An arginine on a surface loop is the landmark of this site on HutD, a protein from Zhihengliuella. Beside it lie strands bearing leucine and valine side chains.

Target, possibly one domain of the protein: MAESPQHVIRTADLPVSPWRNGRGKTREILAADGRRLSLALVDQPGEFSSFAGYTRVQTVIEGDLLLLEIDGREHALEQYRPFTYDGGAATSAVLPTGPVVALNAFAGPGTEVFVLILELSKKRPLPLVDDQYGMLLSGHGRLSADGADDELAELDVVVGSNSSDTAVSGRGFFAVVTFQDA

Starting minibinder: MTKEELEELFEILEILEKAYEDTLDKIREIAKKGKKNKKELKKLALFLNFIYIFLGIVENELDK

Modelled complex:
């Protein structure tokens, strides 16, 4: 019954790595070819690691608010509102409402990345094409691929595929991450 | 919601549903052509995701 086709990354099975500064933990979902996708638990205020040359899109998916100070300017990241910034910039976090979990998407030189948050529909499947990744943030999701269905657990990641006709339906919030080579 | 407002929402829904189906059809056509059209495919996929979001908004308004 537990078919894990190459269409689903079971996020709960991925290792968790504490940060060297002790202020958080990271679960890496994807890291290849100038593309990175991770979940970060931000436990305490402090600096983020720098990713020079990368574009970073950060989205709070658990918790209410993350304040970023980037090059002396403050930015408020509310839940489910993706924020794009220079991954190489000096960045620190403040946690006015306590710890958060953030989805981080990174694109290296020559790659673009976009993140959209949407609500799934039971009536209308959401297709995911090559180089798209979808994460179930809350609620219930069902993946259709290669003529078969699979249930999604929260935070599982669907790997989009044109050839497998990948589509997701359900009820709840869903993140779509799209990578595109420039 | 007035009758006029309801009729306007159904018109918008019809436009969005057609745009969604047309965009999906184009994605499928381009995907059959292989890898030389990857940029156009991604632009259409992003557009499809955006239409999907608006469809959700309109459908939620129609439900209440």
């Amino acid at each position: 019954m537990a078919e894990s086709p190459q269409h689903v990354i079971r996020t709960a099975d991925l290792p968790v790595s504490p940060w060297r500064n002790g202020r958080g933990k990271t679960r890496e979902i994807l890291a290849a070819d100038g593309r990175r996708l991770s979940l970060a638990l931000v436990d305490q205020p402090g600096e983020f690691s720098s990713f020079a040359g990368y574009t970073r899109v950060q989205t709070v998916i658990e918790g209410d608010l993350l304040l970023l100070e980037i090059d002396g300017r403050e930015h408020a990241l509310e839940q489910y509102r993706p924020f794009t910034y220079d991954g190489g910039a000096a960045t620190s976090a403040v946690l006015p409402t306590g710890p958060v979990v953030a989805l981080n998407a990174f694109a290296g030189p020559g790659t673009e990345v976009f993140v959209l948050i949407l609500e799934l529909s039971k009536k209308r499947p959401l297709p995911l094409v090559d180089d798209q990744y979808g994460m179930l943030l809350s609620g219930h999701g069902r993946l259709s691929a290669d003529g078969a269905d699979d249930e999604l657990a929260e935070l599982d990641v669907v790997v989009g595929s044109n050839s497998s006709d990948t589509a997701v339906s359900g009820r709840g919030f869903f993140a779509v991450v799209t990578f595109q080579d420039a | 919601m007035t009758k006029e407002e309801l009729e306007e929402l159904f018109e918008i829904l019809e436009i969005l549903e057609k745009a969604y189906e047309d965009t999906l059809d184009k994605i499928r056509e381009i995907a059959k052509k292989g890898k030389k059209n990857k940029k156009e495919l991604k632009k259409l996929a992003l557009f499809l995701n955006f239409i999907y979001i608006f469809l959700g908004i309109v459908e939620n308004e129609l439900d209440k």

All structures and outcomes here are computed, so better and worse refer to predictions, not measured affinities. Residues numbered up to 64 belong to the two-helix binder, and those above 100 to the target. Each candidate is compared with the working design, the best so far, which changes only when a candidate beats it.

## Candidate 1

On helix 2, Y52 rests against L118, R124 and L126 and hydrogen-bonds to the backbone of S121 and R124. L55 also touches R124. Does Y52V with L55R at least match the starting design?

Result: No, it is predicted to fall far short. No reliable binding pose emerges. Valine lacks tyrosine's reach and hydroxyl, and R55 may repel R124.

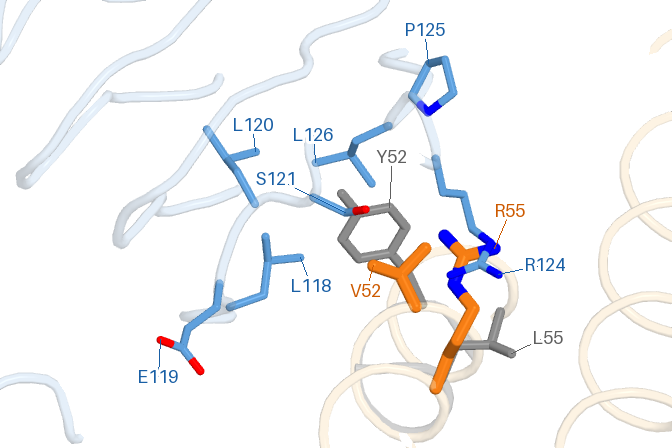
Y52V and L55R, overlaid on the earlier pose near L118, S121 and R124, with old side chains gray, new ones orange and target residues blue. Here and below, any dashes link polar atoms that lie close in one sampled model; the text goes by what most predictions agree on, which may be fewer bonds.

## Candidate 2

On helix 2, K42 forms a salt bridge with D131 and touches T178 and Q180, while N49 hydrogen-bonds to Q132. Do K42M and N49E tighten or loosen binding?

Result: They tighten it, by prediction, and both enter the working design. M42 lies against V129, Q132, T178 and Q180. E49 keeps the hydrogen bond and reaches L118 and V176, while K38 takes over the bridge to D131. The pair probably adds nonpolar contact without sacrificing charge pairing.

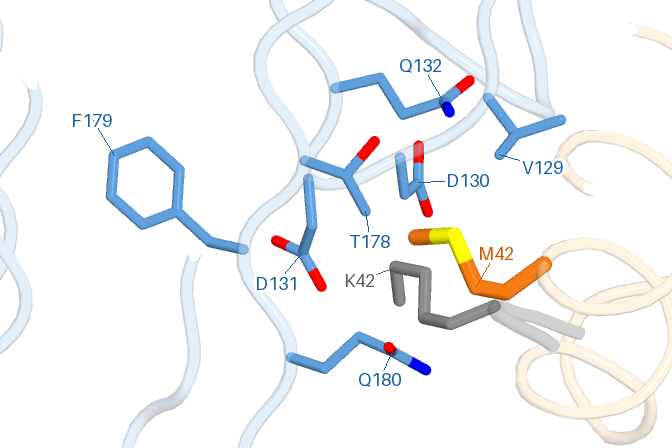
K42M beside V129, D131, Q132, T178 and Q180.

## Candidate 3

On helix 2, I53 grazes I117 and L118, and E59 forms a salt bridge with R124. If we make I53F and E59Q, do we lose affinity?

Result: No, predicted affinity is about the same, and the working design stands. F53 settles against L116 and L118, while Q59 only brushes R124. Added hydrophobic contact may offset the lost bridge.

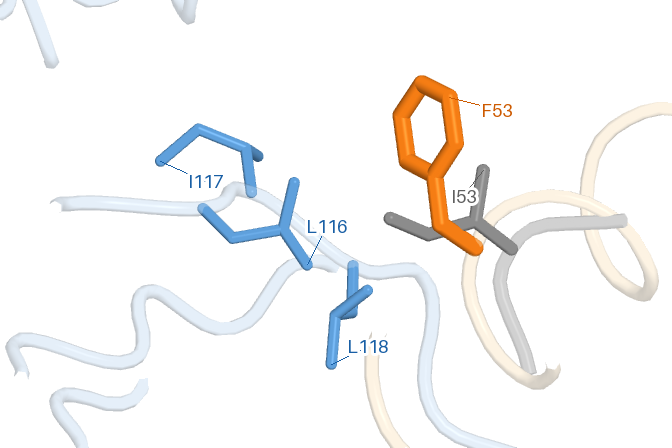
I53F beside L116, I117 and L118.

## Candidate 4

K38, on helix 2, pairs with D131, and E59 with R124. Should we expect K38T and E59Y to leave binding intact or change it?

Result: Expect a change for the worse. T38 has no lasting contact, and Y59 hardly reaches R124. Losing both salt bridges is the likely cost.

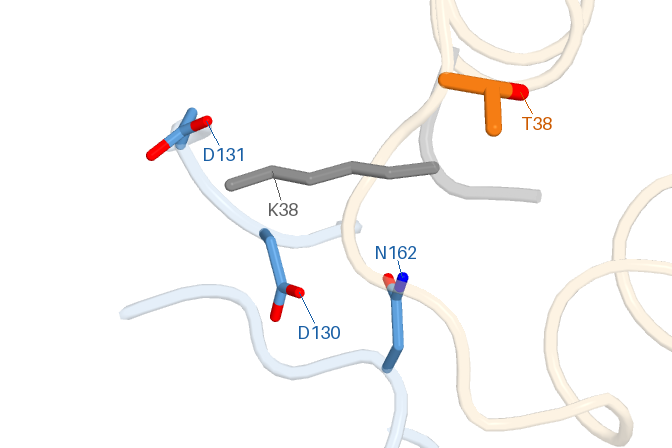
K38T near D130, D131 and N162.

## Candidate 5

I27, on helix 1, grazes P127. Y52 sits among L118, L120, S121, R124 and L126. Are I27L and Y52E expected to increase affinity?

Result: No, a large decrease is expected, and the binder cannot be placed with confidence. I27L is chemically mild, so suspicion falls on exchanging a ring for a charge among leucines.

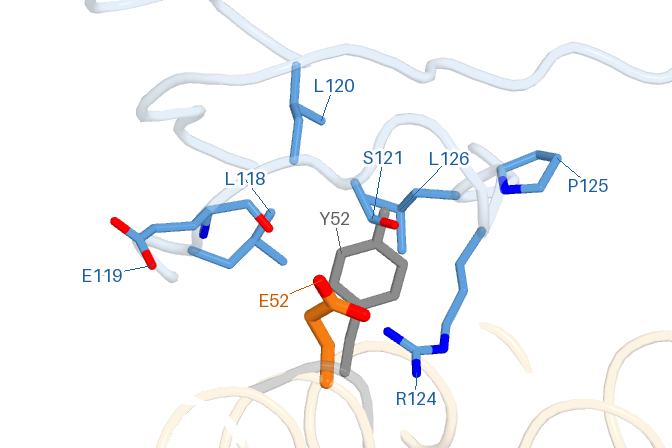
Y52E, overlaid on the earlier pose near L118, L120, R124 and L126.

## Candidate 6

L13, on helix 1, brushes R124, while Y52 bonds to that loop's backbone. Does L13I with Y52D clear the bar set by the working design?

Result: No, the prediction falls far below it, again without a dependable pose. A negative charge near R124 seems no substitute for tyrosine's bulk and hydrogen bonding.

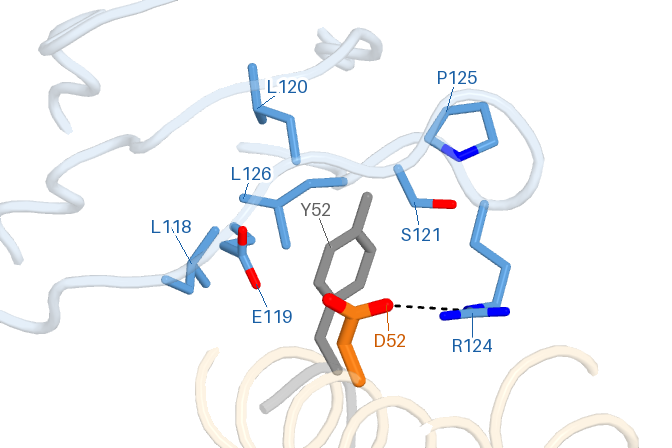
Y52D near L118, S121, R124 and L126.

## Candidate 7

K38 pairs with D131, and L55 leans on R124. With K38Y and L55Q, is binding tightened or loosened?

Result: Greatly loosened, in the model. Y38 merely skims D130 and N162. Q55 gains a hydrogen bond to R124, which apparently cannot compensate for the lost bridge, though the contacts do not explain so large a drop.

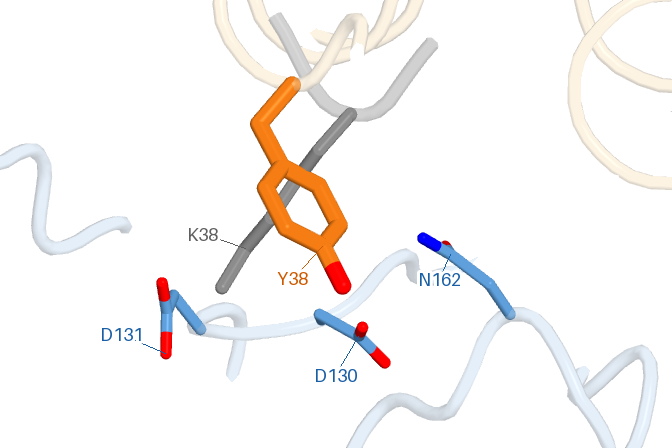
K38Y beside D130, D131 and N162.

## Candidate 8

L46, on helix 2, contacts F114 and T178, and E59 pairs with R124. Do L46Y and E59W cost affinity?

Result: Yes, predicted affinity falls sharply. Y46 touches F114 and L116, and W59 makes only glancing contact with R124. M42 loses Q180, and Y52 loses its bond to S121. The larger rings may disturb the helix's seating, on top of removing a salt bridge.

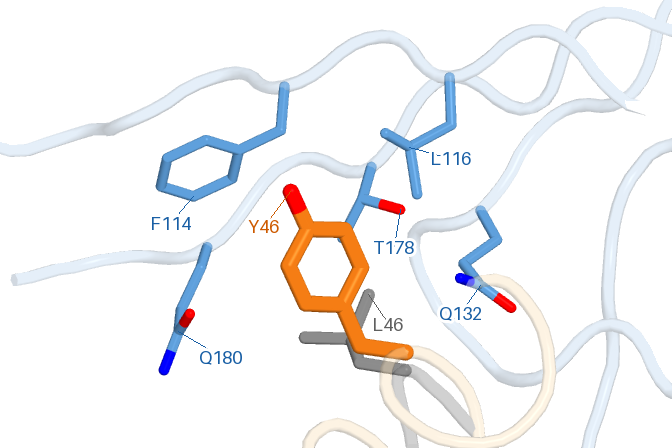
L46Y among F114, L116 and T178.

## Candidate 9

Y52 touches the target's leucines and loop backbone, and E59 pairs with R124. Will Y52L and E59R leave binding intact or change it?

Result: They are predicted to make it much worse, with no trustworthy pose. Leucine is hydrophobic, but its side chain cannot hydrogen-bond, and R59 would confront R124 with a like charge. Either could be responsible.

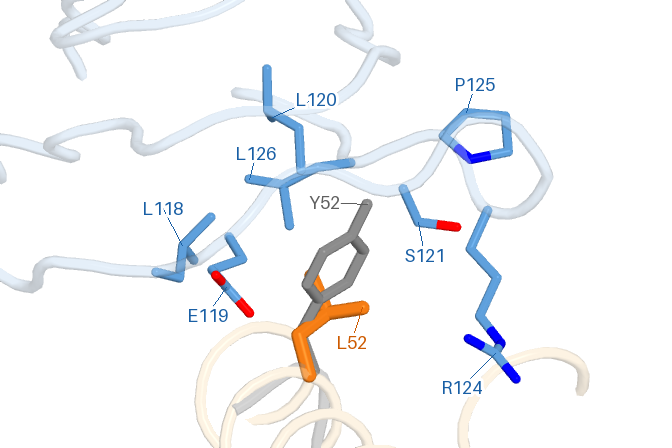
Y52L, overlaid on the earlier pose near L118, S121, R124 and L126.

## Candidate 10

L55 and E59 both meet R124, one by packing and the other by charge. Are L55N and E59K expected to raise affinity?

Result: No, a decrease is expected. N55 makes no steady contact, and K59 puts positive charge close to R124, probably causing repulsion. Y52 also trades its backbone bond to S121 for bonds to P125 and L126.

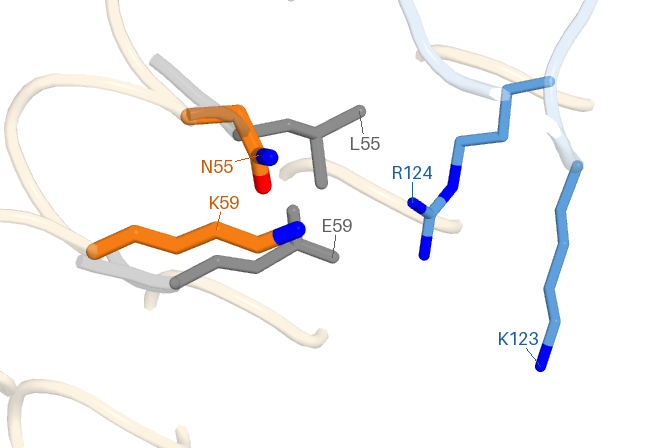
E59K and L55N beside K123 and R124.

## Candidate 11

A31, on helix 1, only brushes N162, and L55 rests on R124. Is A31K with L55A at least as good as the working design?

Result: Yes, it is predicted to surpass it, and both replacements are carried forward. K31 touches N162 and hydrogen-bonds to the backbone of L128, S161 and S164. A55 just grazes R124, while new salt bridges join R28 to D165 and E59 to K123. Lysine's long reach and amino group plausibly suit backbone carbonyls, though its contribution is not isolated.

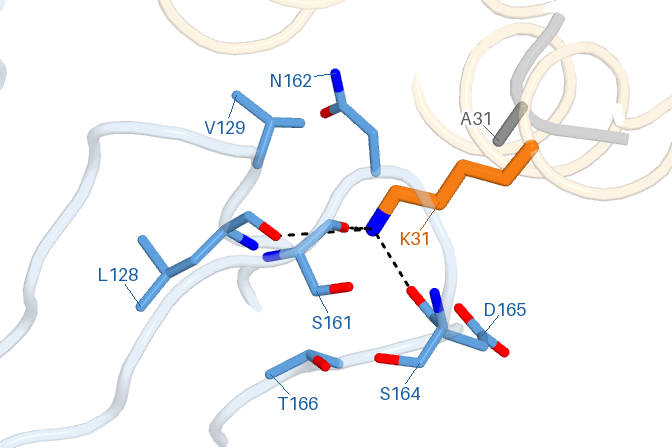
A31K among L128, S161, N162 and S164.

## Candidate 12

Y20, on helix 1, lies against R124 and P125 and bonds to the P125 backbone. L41, on helix 2, touches N162. Do Y20A and L41N tighten or loosen binding?

Result: They loosen it, by prediction. N41 gains contact with V129 and a hydrogen bond to N162, but A20 has no lasting contact. Y52 loses L118, L120 and its bond to S121, suggesting that Y20 helps seat the binder against the loop.

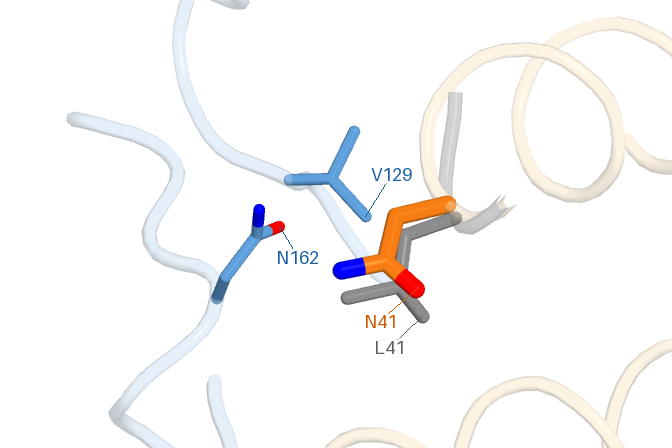
L41N beside V129 and N162.

## Candidate 13

K31 bonds to the backbone of L128, S161 and S164, while L48, on helix 2, touches P127. If we make K31N and L48F, do we lose affinity?

Result: Yes, the predicted loss is large. N31 bonds to D165 instead, and F48 contacts L126 and P127. Asparagine is probably too short to reproduce lysine's backbone bonds, though the bulkier F48 may contribute.

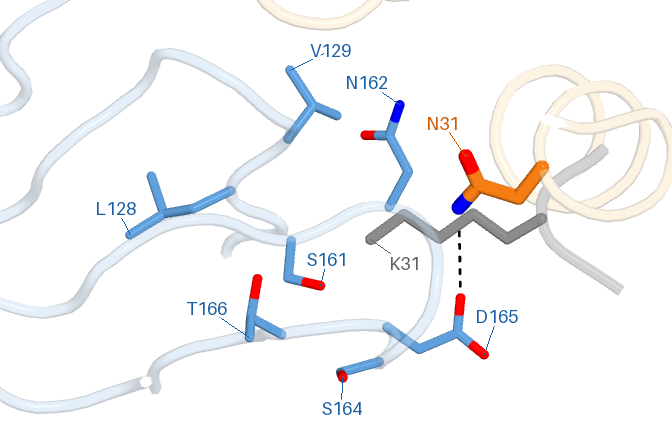
K31N among L128, S161, N162, S164 and D165.

## Candidate 14

K38 pairs with D131, and A55 grazes R124. Should K38Y and A55V leave binding intact or change it?

Result: The computed change is for the worse. Y38 skims D130 and N162, and V55 still hardly touches R124. K31 loses its bonds to L128 and S161 and displaces R28 as the partner of D165. That rearrangement and the lost D131 bridge may both matter.

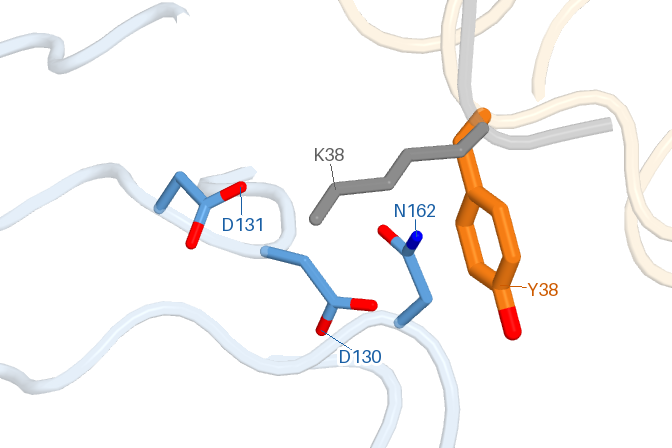
K38Y near D130, D131 and N162.

## Candidate 15

K35, in the loop between the helices, has no steady target contact. F50, on helix 2, touches L116. Are K35G and F50P expected to increase affinity?

Result: Yes, an increase is expected, and both join the working design. G35 brushes N162, P50 makes no lasting contact, and E49 shifts from V176 to L116. The contacts do not explain the gain. Glycine might ease the turn, and proline, usually disruptive within a helix, might bend this one usefully.

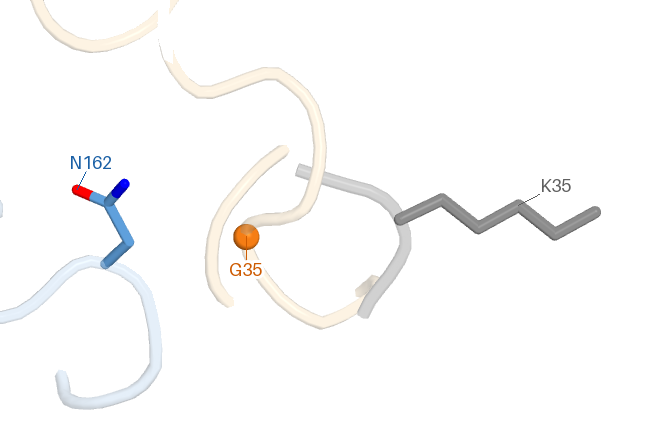
K35G near N162, with the old binder overlaid on the new pose.

## Candidate 16

M42 touches V129, Q132, T178 and Q180, and A55 grazes R124. Does M42L with A55I measure up to the working design?

Result: Yes, it is predicted to roughly match it, so the working design stays. L42 keeps only Q132 and Q180, but I55 rests on R124 and L46 gains T178. These shifts may cancel out.

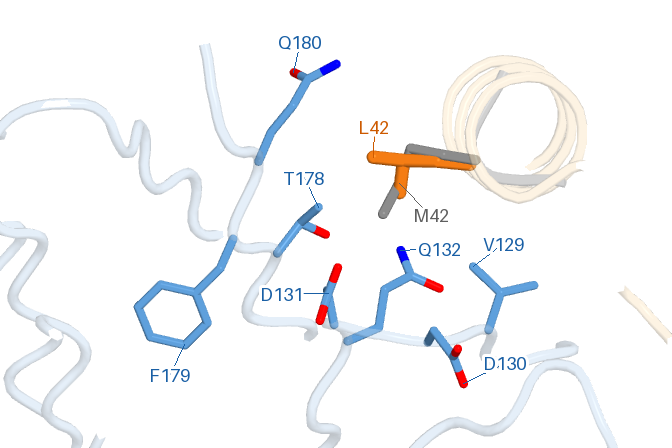
M42L beside V129, Q132, T178 and Q180.

## What the predictions favor

Candidate 15 is the best overall, carrying A31K, K35G, K42M, N49E, F50P and L55A. It is predicted to bind far better than the start, with a confidently modelled interface.

Final sequence: MTKEELEELFEILEILEKAYEDTLDKIREIKKKGGKNKKELMKLALFLEPIYIFAGIVENELDK

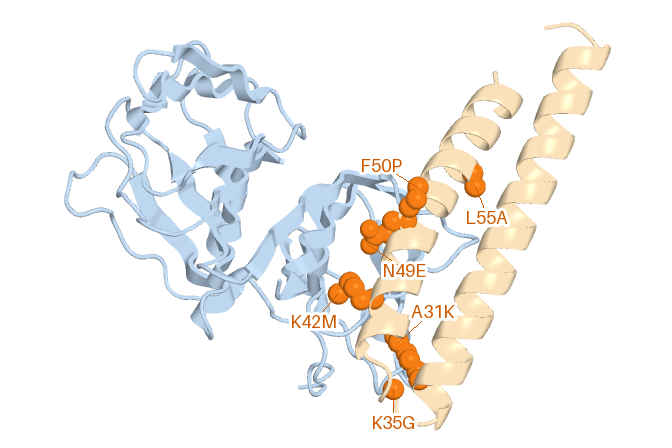
The final complex, with the target pale blue, the binder pale orange and side chains that differ from the start as orange spheres.

Because replacements came in pairs, lessons about single positions are inferences. The predictions favor tyrosines at 52 and 20, combining ring contact with hydrogen bonds to the backbone around R124. Every candidate replacing Y52 lacks a reliable pose. Glutamates at 17 and 59 complement K123 and R124, while lysine at 31 reaches the backbone of L128, S161 and S164, and R28 pairs with D165.

Nonpolar side chains suit the rest: L24, I27 and L48 against P127; L41, A45 and M42 around V129; and I53 against L116 and L118. Nearby, E49 bonds to Q132. Position 55 accommodates alanine or isoleucine. G35 and P50 are favored together, for uncertain reasons.

The predictions argue against removing either tyrosine, shortening K31, replacing K38 with threonine or tyrosine, and putting a positive or aromatic side chain at 59.